# Fitting a nanobody to a bacterial DUF429 protein

A phenylalanine flanked by two arginines stands out on a loop of the target, a bacterial DUF429 domain-containing protein. Around it lies a mixed surface of polar, hydrophobic and positively charged side chains. The binder is a nanobody.

Target sequence: MKVSENKKILITVKAYPNPNRKRGETVCCAGVDIDNRQLIRLHPVPFRDLAEHQKFRKYDIISVDCFRPSNDSRPESFSIHVPSIRILDHLDSESGTWKKRKEIVSRIPVKSMCQVIRDSSESNLSLGLVKPRDVSFEFLRRKISDPKKREEFYAQTSLLNKTKGVIEEIPLLFYYRFRCDGFEKCMGHKLSIVDWEICQAYRNWRDKYSKEELQEKIREQWLKISDTSKKDVLYFVGNMNRFRNTFLILGVFYPTKT

Starting binder: QWQLVESGGGLVQAGGSLRLSCTASGFSIEPYPMGWYRQTAGNEREWVAFINDLGVTNYADSVKGRFTISRDNAKNTVYLQMNSLKPEDTAVYYCAAVDIISEEPDHWGQGTPVTVSS

The two are predicted to dock like this:
């Protein structure tokens, strides 16, 4: 129906899966549109339902046919033709230096979080690459639904949810606090971290550690990732579609300083 | 059980003001974005206002500049201050907790009716 364009994308973002009764489970993915030197959002992506040869990782280069979504007017947002997903390459960490990843990510202008917020209100910008300083980590516990009732609720309307089970709801919300690098009047920001990896760390560790040990291990790990004295830290940030004043941390870029 | 209870609705003359409250019981609102929605007979609920867990707000164009959403986590309550009310604001008003990923409300209150007379 819509005109599509094949795009080569370095994947830098995979958010935690969201169960959905109408569409089934979806994942927000994002990265760098390499040829156009722009940030791009891919949504919806039925990631856990992809064929094994299509299940891309962060820092894979993929090709995919993209078209404008009907329900998302943000300029960086695209729907995809799932059968067209091909994995072209993977950029490894090169022992934490991330040289090849940097070559592509550096094509994207780095902005302050303050500027991203202004650009969003003035020009509908919805993705940004920001450099933090004075980073701290916080979490809050939240009440979650009964797992059996939640599974029944979603399984009624989606074969995928019935077959694979509904993705686990995480009883924690995670945040970075930070100030903008190079802007001393910045009052600071606190953004939720929705990256799949922090949620997966919870899931992998919850049966191995006490609740307090688990929280401390996640805190230690995510503070190491964002240690700006040792790493050239950038955050991939993006807003909510319906509530565009709200930005989230979608992914962390953290090559070791050389 | 999680429960949201709206209050503060009623009859008011055009140009007047009302303050709606939505109090949660059985859970804390602190980690949740919260929204106000309204519904007229025979129509779908329409979004009115949103406030995230950090206090950042959004408004529908039809109410921007007239309505203010706020939250008081210590009282487990969300407010909607409605000023310069118009007959078109007549509706049943609902609050809801909103999921940050799906952006959908996942639990509703019972609603509080608001009537704005001309």
């Amino acid at each position: 129906m819509k005109v599509s364009e094949n795009k080569k994308i370095l994947i830098t973002v995979k958010a935690y899966p969201n169960p959905n009764r109408k569409r089934g489970e979806t994942v927000c993915c994002a990265g760098v549109d390499i040829d156009n030197r722009q940030l791009i959002r891919l949504h919806p992506v039925p990631f856990r339902d992809l064929a094994e040869h299509q299940k891309f990782r962060k820092y894979d280069i993929i090709s995919v046919d993209c078209f404008r979504p009907s329900n998302d007017s943000r300029p960086e947002s695209f729907s995809i033709h799932v059968p067209s997903i091909r994995i072209l390459d993977h950029l490894d960490s090169e022992s934490g230096t991330w040289k090849k990843r940097k070559e592509i990510v550096s094509r994207i202008p780095v902005k302050s979080m303050c500027q991203v917020i202004r650009d969003s209100s003035e020009s509908n910008l919805s993705l940004g690459l920001v450099k933090p300083r004075d980073v701290s980590f916080e979490f809050l516990r939240r009440k979650i639904s009964d797992p059996k009732k939640r599974e029944e609720f979603y399984a009624q309307t989606s074969l995928l949810n019935k077959t694979k089970g509904v993705i686990e709801e995480i009883p924690l919300l995670f945040y970075y606090r930070f100030r903008c690098d190079g802007f001393e009047k910045c009052m600071g920001h606190k953004l939720s971290i929705v990256d799949w990896e922090i949620c997966q760390a919870y899931r992998n560790w919850r049966d191995k550690y006490s609740k307090e040990e688990l929280q401390e291990k996640i805190r230690e790990q995510w503070l190491k990732i964002s240690d700006t004295s040792k790493k050239d830290v950038l955050y991939f940030v993006g807003n909510m579609n319906r509530f565009r004043n709200t930005f989230l941390i979608l992914g962390v870029f953290y090559p070791t300083k050389t | 059980q999680w429960q949201l209870v709206e209050s503060g609705g009623g009859l008011v003359q055009a140009g007047g003001s009302l303050r709606l409250s939505c109090t949660a019981s059985g859970f804390s609102i602190e980690p949740y974005p919260m929204g106000w929605y309204r519904q007229t007979a025979g129509n779908e609920r329409e979004w009115v206002a949103f406030i995230n867990d950090l206090g950042v707000t959004n408004y529908a164009d039809s109410v921007k500049g007239r309505f203010t959403i706020s939250r008081d986590n210590a009282k487990n309550t969300v407010y909607l201050q409605m000023n310069s009310l118009k007959p078109e604001d007549t509706a049943v008003y609902y609050c809801a907790a909103v999921d940050i990923i799906s952006e959908e409300p996942d639990h509703w209150g019972q609603g509080t009716p608001v009537t704005v007379s001309s």

The structures and binding outcomes described here all come from computation rather than measurement. Numbering runs sequentially along each chain and follows no antibody scheme. Each round is made from and compared with the running best, initially the starting binder.

## Round 1: P31W

Q: Pro31, in the binder's CDR1, rests against target Arg142. What does P31W do?

A: It is predicted to weaken binding greatly, and no reliable binding orientation emerges. This design may accommodate the bulky ring poorly, or miss proline's stiffness. The change is dropped.

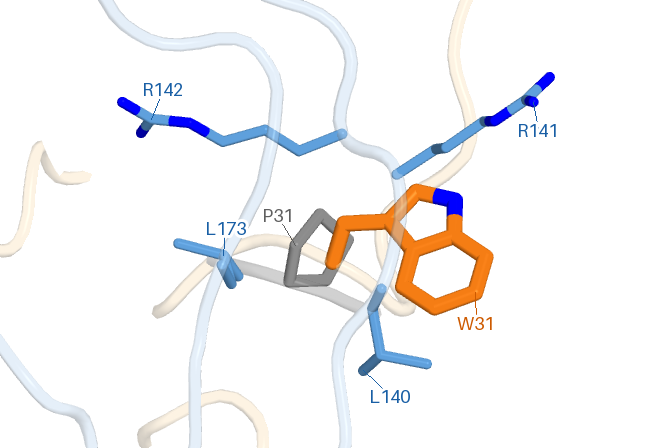
P31W beside target Leu140, Arg142 and Leu173, with the old side chain gray, the new one orange and target residues blue. These views use one predicted model apiece and draw its polar contacts as dashes; some don't hold up in repeat predictions, and the text doesn't count them.

## Round 2: I101K

Q: The binder's Ile101, in CDR3, lies against target Asn18. How does I101K fare?

A: Predicted binding is about the same, so the running best stays. Lysine only grazes target Tyr16, Asn18 and Cys199, suggesting that isoleucine's packing contributes little here.

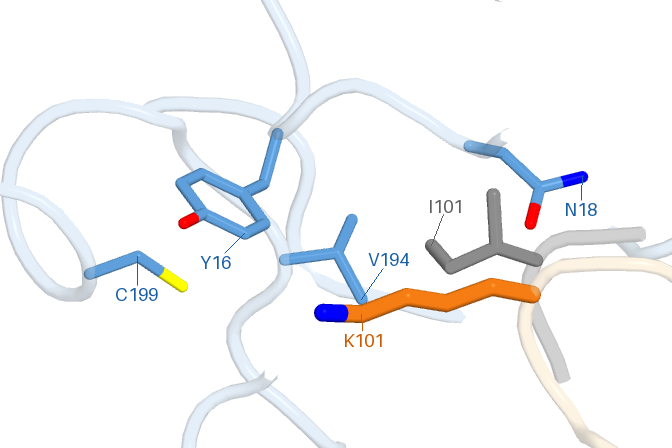
I101K with target Tyr16, Asn18, Val194 and Cys199.

## Round 3: S102I

Q: Next along CDR3, Ser102 just brushes target Asn18. What follows from S102I?

A: The predicted effect is neutral, and serine stays. Isoleucine packs against target Asn18 and Pro19, and CDR1 gains contacts. However, binder Asn52 and Asp53 lose their hydrogen bonds to target Thr246 and Tyr175, so gains and losses may cancel.

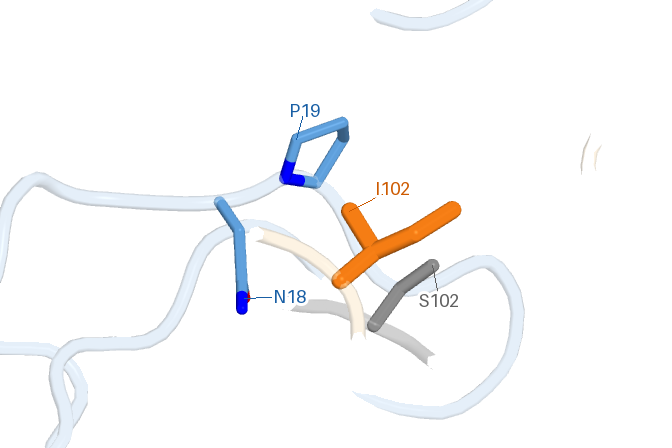
S102I beside target Asn18 and Pro19.

## Round 4: V56I and T57I

Q: In CDR2, Val56 touches target Asn245, and Thr57 hydrogen-bonds to it through the binder's backbone. What happens with V56I and T57I?

A: The pair is expected to hurt binding and is discarded. Ile56 keeps its contact, but Ile57 loses the bond, and binder Glu103 loses its backbone's bond to target Arg242. Isoleucine has the same backbone groups as threonine, so a small loop displacement may be responsible.

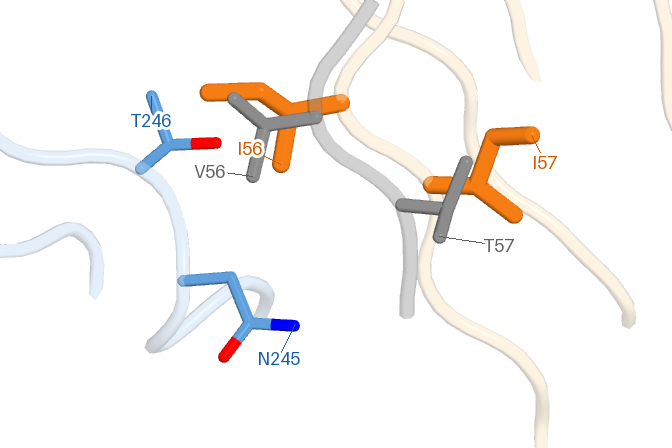
V56I and T57I near target Asn245 and Thr246.

## Round 5: D53S

Q: Asp53 in CDR2 hydrogen-bonds to target Tyr175. What is the effect of D53S?

A: It is predicted to impair binding, so aspartate stays. The variant cannot be placed confidently. Serine lacks the negative charge that may suit this basic surface; the bond alone is an incomplete explanation, since round 3 loses it without a net cost.

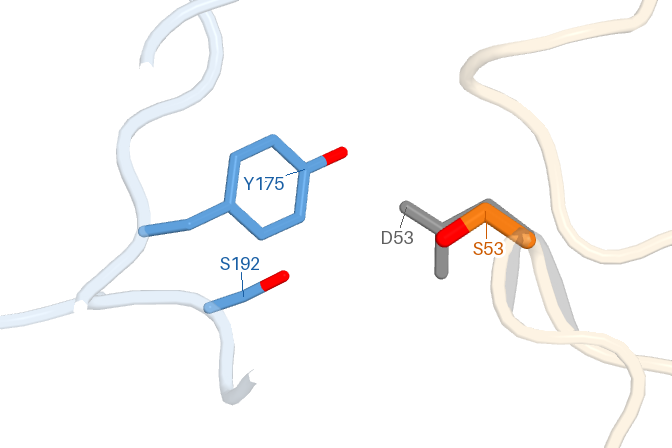
D53S laid onto the earlier design's pose, with target Tyr175 and Ser192.

## Round 6: F50D and S102R

Q: Phe50 in CDR2 sits against target Met240 and Phe243, while binder Ser102 skims target Asn18. What do F50D and S102R do together?

A: Expected binding holds level, and neither is kept. The binder shifts, with Asp50 still touching Phe243. Arg102 bonds through its backbone to Asn18 and forms a salt bridge with target Glu169, but also approaches target Arg142. That repulsion and the lost bonds to target Thr246 and Tyr175 may offset the gains.

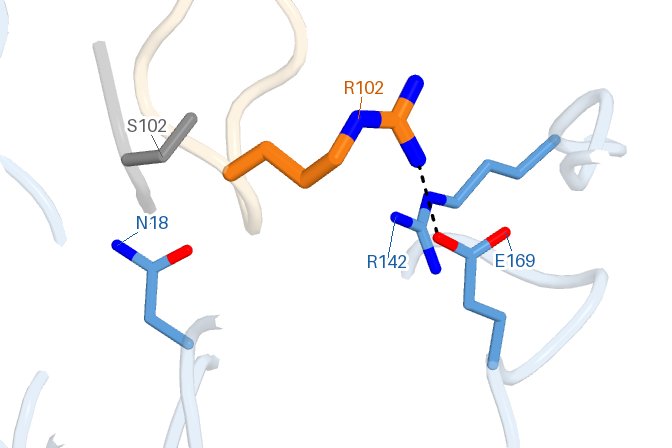
S102R among target Asn18, Arg142 and Glu169.

## Round 7: E103R

Q: Glu103 in CDR3 lies along target Met240, Asn241 and Arg242, hydrogen-bonding to the latter two. What comes of reversing its charge with E103R?

A: The prediction is essentially unchanged, and glutamate stays. Arginine gives up those bonds and settles against target Met240 and Leu248. Its long hydrocarbon stem, along with new CDR1 contacts, may compensate.

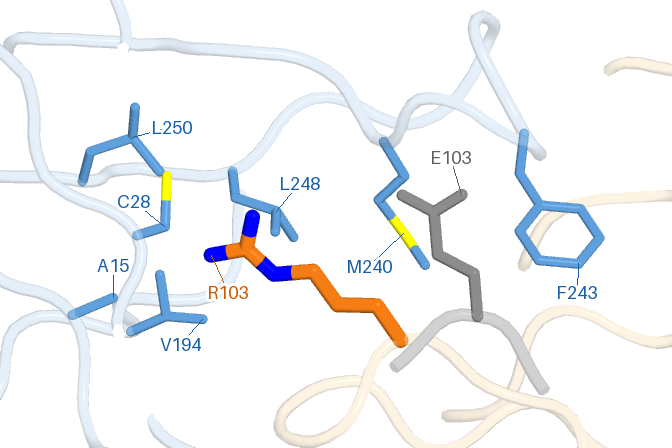
E103R with target residues including Met240, Phe243 and Leu248.

## Round 8: L54D and E103D

Q: Leu54 in CDR2 leans on target Lys190, and binder Glu103 bonds to the target backbone at Asn241 and Arg242. How do L54D and E103D fare?

A: The predicted effect is strongly negative, with no dependable pose, and both are dropped. Aspartate may be too polar to replace leucine and too short to replace glutamate, but the two effects cannot be separated.

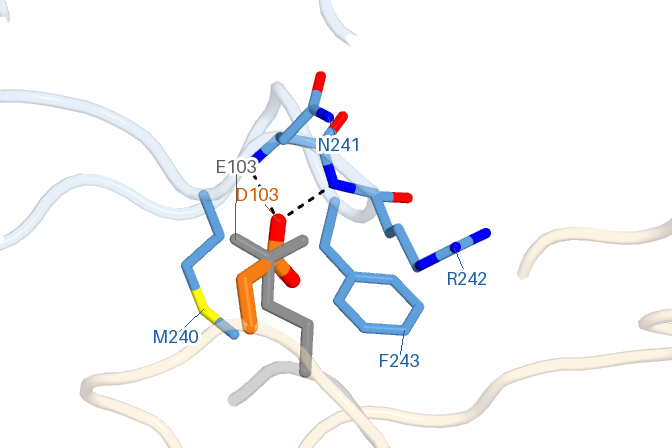
E103D beside the target stretch from Met240 to Phe243.

## Round 9: E30R and V56L

Q: Glu30 in CDR1 hardly reaches target Leu140, and binder Val56 contacts target Asn245. What about E30R with V56L?

A: Binding is expected to stay much the same, so the running best stands. Arg30 packs against Leu140 while Leu56 draws away from Asn245, plausibly an even trade.

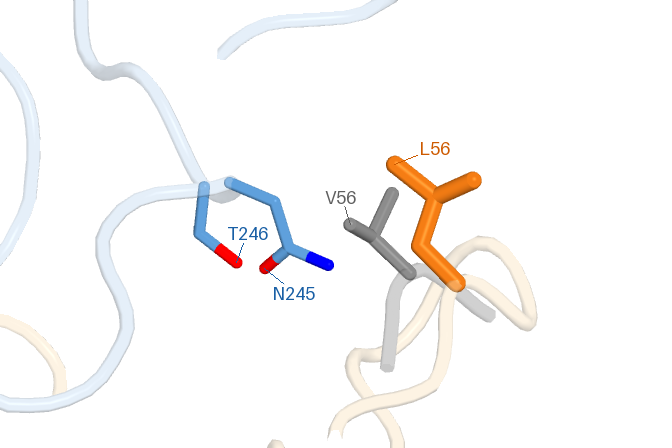
V56L near target Asn245 and Thr246.

## Round 10: G26Q and F50K

Q: Gly26 in CDR1 grazes target Lys143, and binder Phe50 meets target Met240 and Phe243. What results from G26Q and F50K?

A: Together they are predicted to impair binding severely and are discarded. No trustworthy pose remains. Since round 6 tolerates aspartate at position 50, a positive charge near the target's arginines is a likelier problem than the missing ring. Replacing the flexible glycine could also matter.

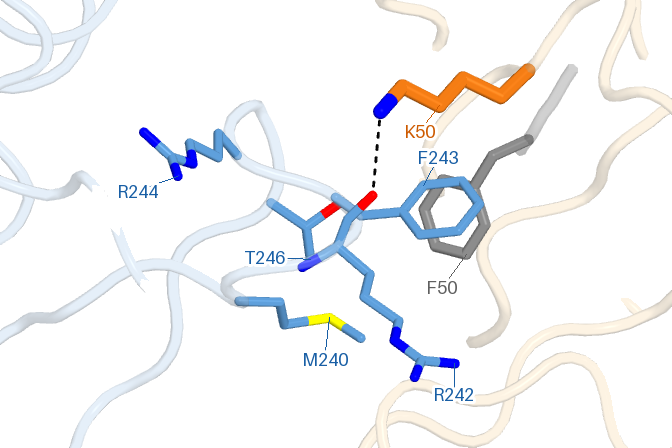
F50K with target Met240, Arg242, Phe243 and Arg244.

## Round 11: N52D

Q: Asn52 in CDR2 hydrogen-bonds to target Thr246. What does N52D do?

A: It is predicted to strengthen binding greatly and becomes the running best. Asp52 keeps the bond and also packs against Thr246. Binder Leu54 now reaches target Tyr175, and binder Asn58 bonds to the target backbone at Arg244 and Asn245. A carboxylate accepts hydrogen bonds more strongly than an amide of similar shape, which may help seat the whole of CDR2 against this basic loop.

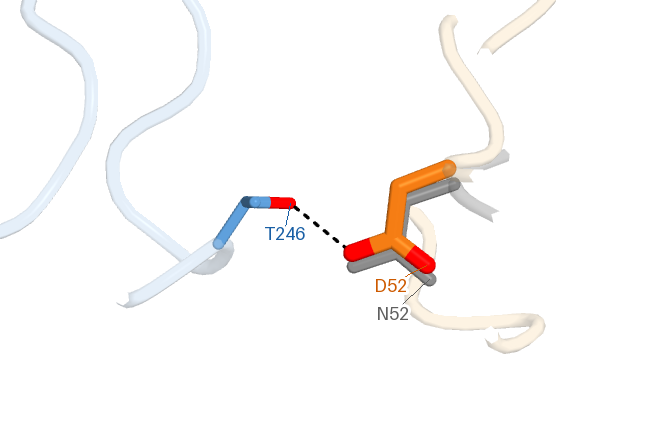
N52D beside target Thr246.

## Round 12: N58W and S102H

Q: Asn58 in CDR2 touches target Phe243 and hydrogen-bonds to target Arg244, Asn245 and Thr246. Binder Ser102 brushes target Asn18. How do N58W and S102H compare?

A: They are expected to hurt binding badly, and neither is kept. Trp58 lies on the same loop without the hydrogen bonds. His102 engages target Asn18 and Pro19, but its CDR3 neighbours lose contacts. Position 102 has tolerated other large residues, making N58W the likelier cause, though it is not tested alone.

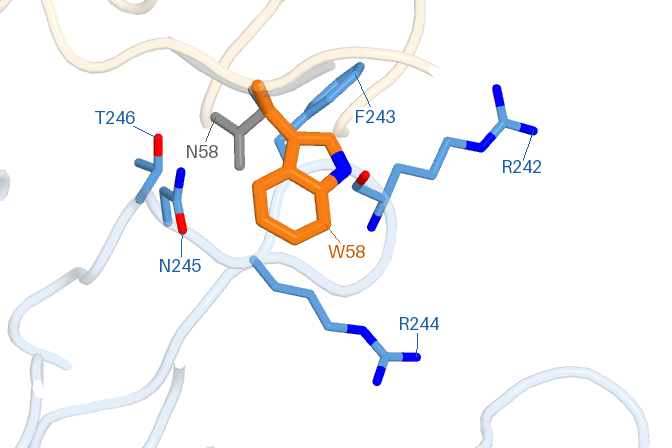
N58W along the target loop from Arg242 to Thr246.

## Round 13: D53E and V56I

Q: Binder Asp53 bonds to and rests against target Tyr175, while binder Val56 meets target Asn245. What happens when D53E and V56I lengthen both?

A: The predicted effect is neutral, and the running best stays. Both residues keep their contacts, suggesting that either acid serves at position 53. The result also points tentatively to T57I as the trouble in round 4.

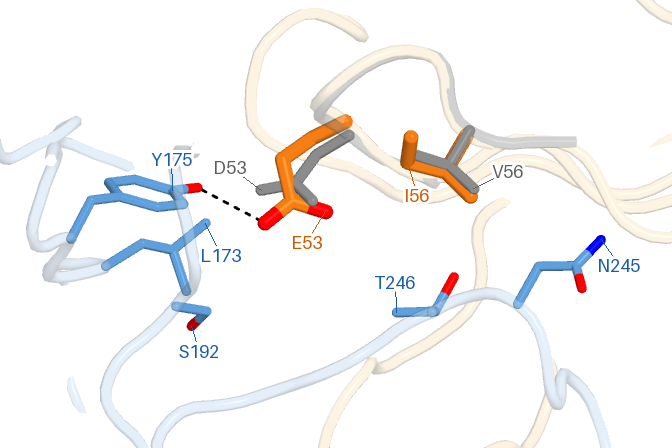
D53E and V56I with target residues including Tyr175 and Asn245.

## Round 14: P31W and L54V

Q: Binder Pro31 now touches target Leu140 and Arg142, and binder Leu54 touches target Tyr175 and Lys190. What do P31W and L54V bring?

A: The pair is predicted to improve binding greatly, and both are carried forward. Trp31 spreads across target Leu140, Arg142 and Lys143, while Val54 keeps leucine's partners. Binder Trp2 gains target Ile144 and Ser145, although binder Tyr32 loses its bond to Lys143.

P31W alone has the opposite predicted effect in round 1. Asp52, the smaller Val54 or both may let the binder sit so that the ring fits.

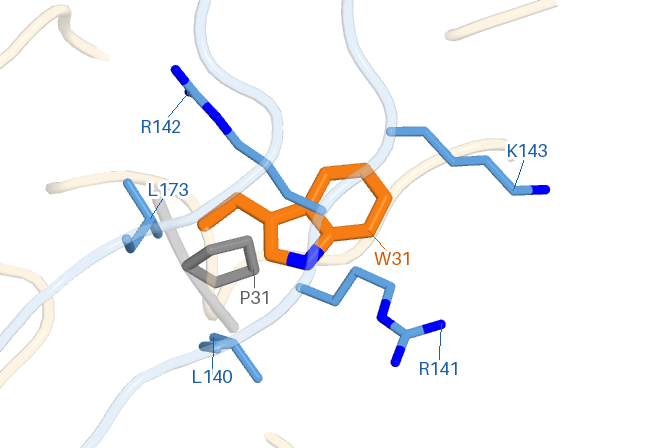
P31W with target Leu140, Arg141, Arg142, Lys143 and Leu173.

## Round 15: P33N and I101K

Q: Pro33 in CDR1 has no steady target contact, and binder Ile101 now lies against target Pro17, Asn18 and Val194. What follows from P33N and I101K?

A: The predicted effect is positive, and both join the running best. Asn33 grazes target Met240, while Lys101 packs against target Tyr16 and Val194, close to the like charge of target Arg142. Binder Asp99 trades a bond to Asn18 for a salt bridge with Arg142. That rearrangement may explain the gain, but neither change can take sole credit.

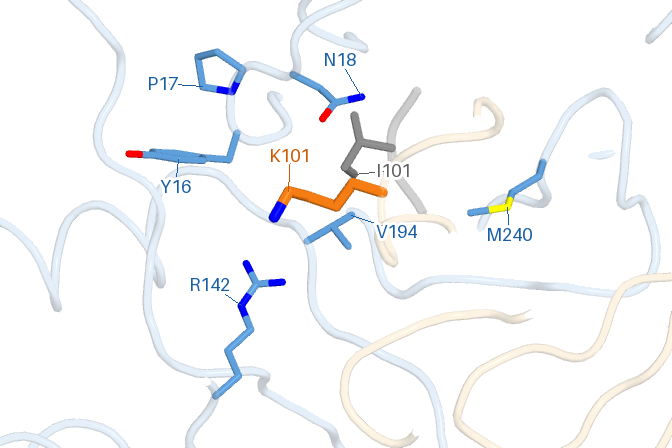
I101K among target residues including Tyr16, Arg142 and Val194.

## Round 16: W31D

Q: Binder Trp31 covers target Leu140, Arg142 and Lys143 and bonds to the backbone of target Arg141. How does W31D fare on this basic stretch?

A: It is predicted to weaken binding, so tryptophan stays. Aspartate keeps only the Arg142 contact, and framework residues Trp2 and Trp47 lose some packing. Broad coverage appears to matter more here than opposite charge.

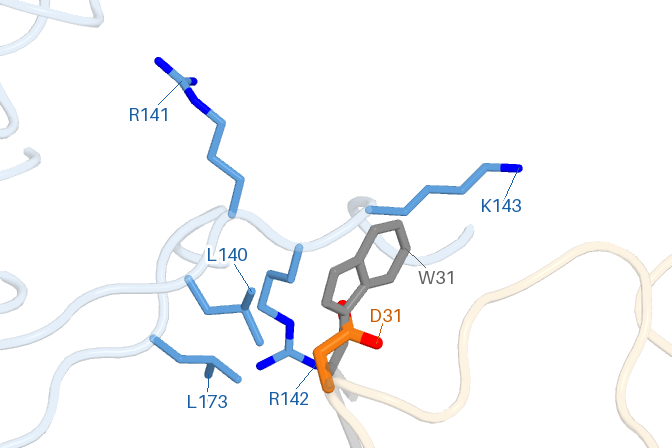
W31D beside target Leu140 through Lys143 and Leu173.

## Round 17: W31Q and V56Y

Q: With binder Trp31 spanning that same stretch and binder Val56 against target Asn245, what do W31Q and V56Y do?

A: They are expected to hurt binding and are dropped. Gln31 touches target Arg142 and bonds to the backbone of target Lys143, while Tyr56 turns to target Ile117 and His189. Binder Glu104 gains a salt bridge with target Arg242, but binder Trp2 and Trp47 again lose contacts. The resemblance to round 16 suggests that removing Trp31 contributes.

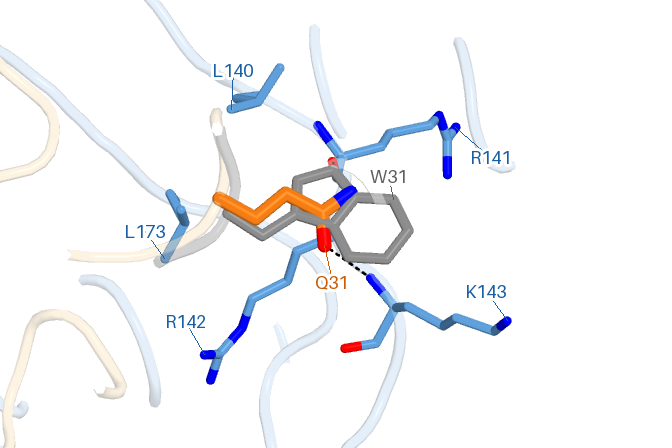
W31Q with target Leu140 through Lys143 and Leu173.

## The final design

The overall best comes from round 15 and carries P31W, P33N, N52D, L54V and I101K. Its interface is modelled with confidence, and it is predicted to bind far better than the starting binder.

Final sequence: QWQLVESGGGLVQAGGSLRLSCTASGFSIEWYNMGWYRQTAGNEREWVAFIDDVGVTNYADSVKGRFTISRDNAKNTVYLQMNSLKPEDTAVYYCAAVDIKSEEPDHWGQGTPVTVSS

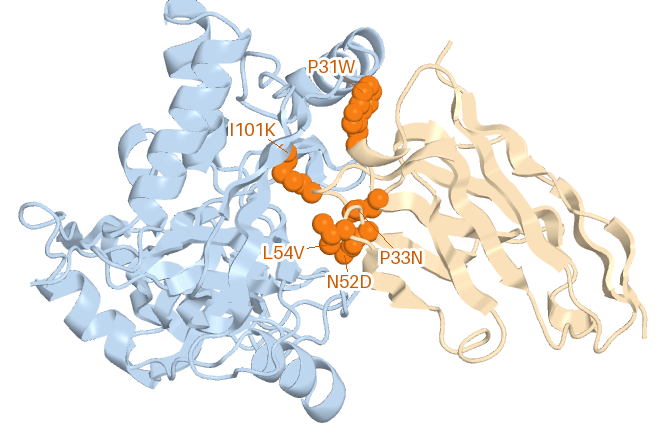
The whole final complex, with the target pale blue, the binder pale orange and side chains that differ from the start as orange spheres.

## What this target wants

The predictions favor a CDR2 with compact hydrogen-bonding residues: Asp52 against target Thr246, Asn58 along the target loop beside Phe243, and either acid at binder position 53 facing target Tyr175. Modest hydrophobic side chains suit binder positions 54 and 56. With Asp52 and Val54 in place, they favor tryptophan at binder position 31, covering target Leu140 and the long stems of Arg142 and Lys143. CDR3 appears more permissive, accepting quite different side chains at positions 101 to 103.

They disfavor serine at binder position 53 and smaller polar replacements for Trp31. On the weaker evidence of paired changes, they also argue against Lys50, Asp54, Ile57 and Trp58 in the binder. Negative charge is expected to help only where it fits the local contacts, even on a surface this rich in arginine and lysine.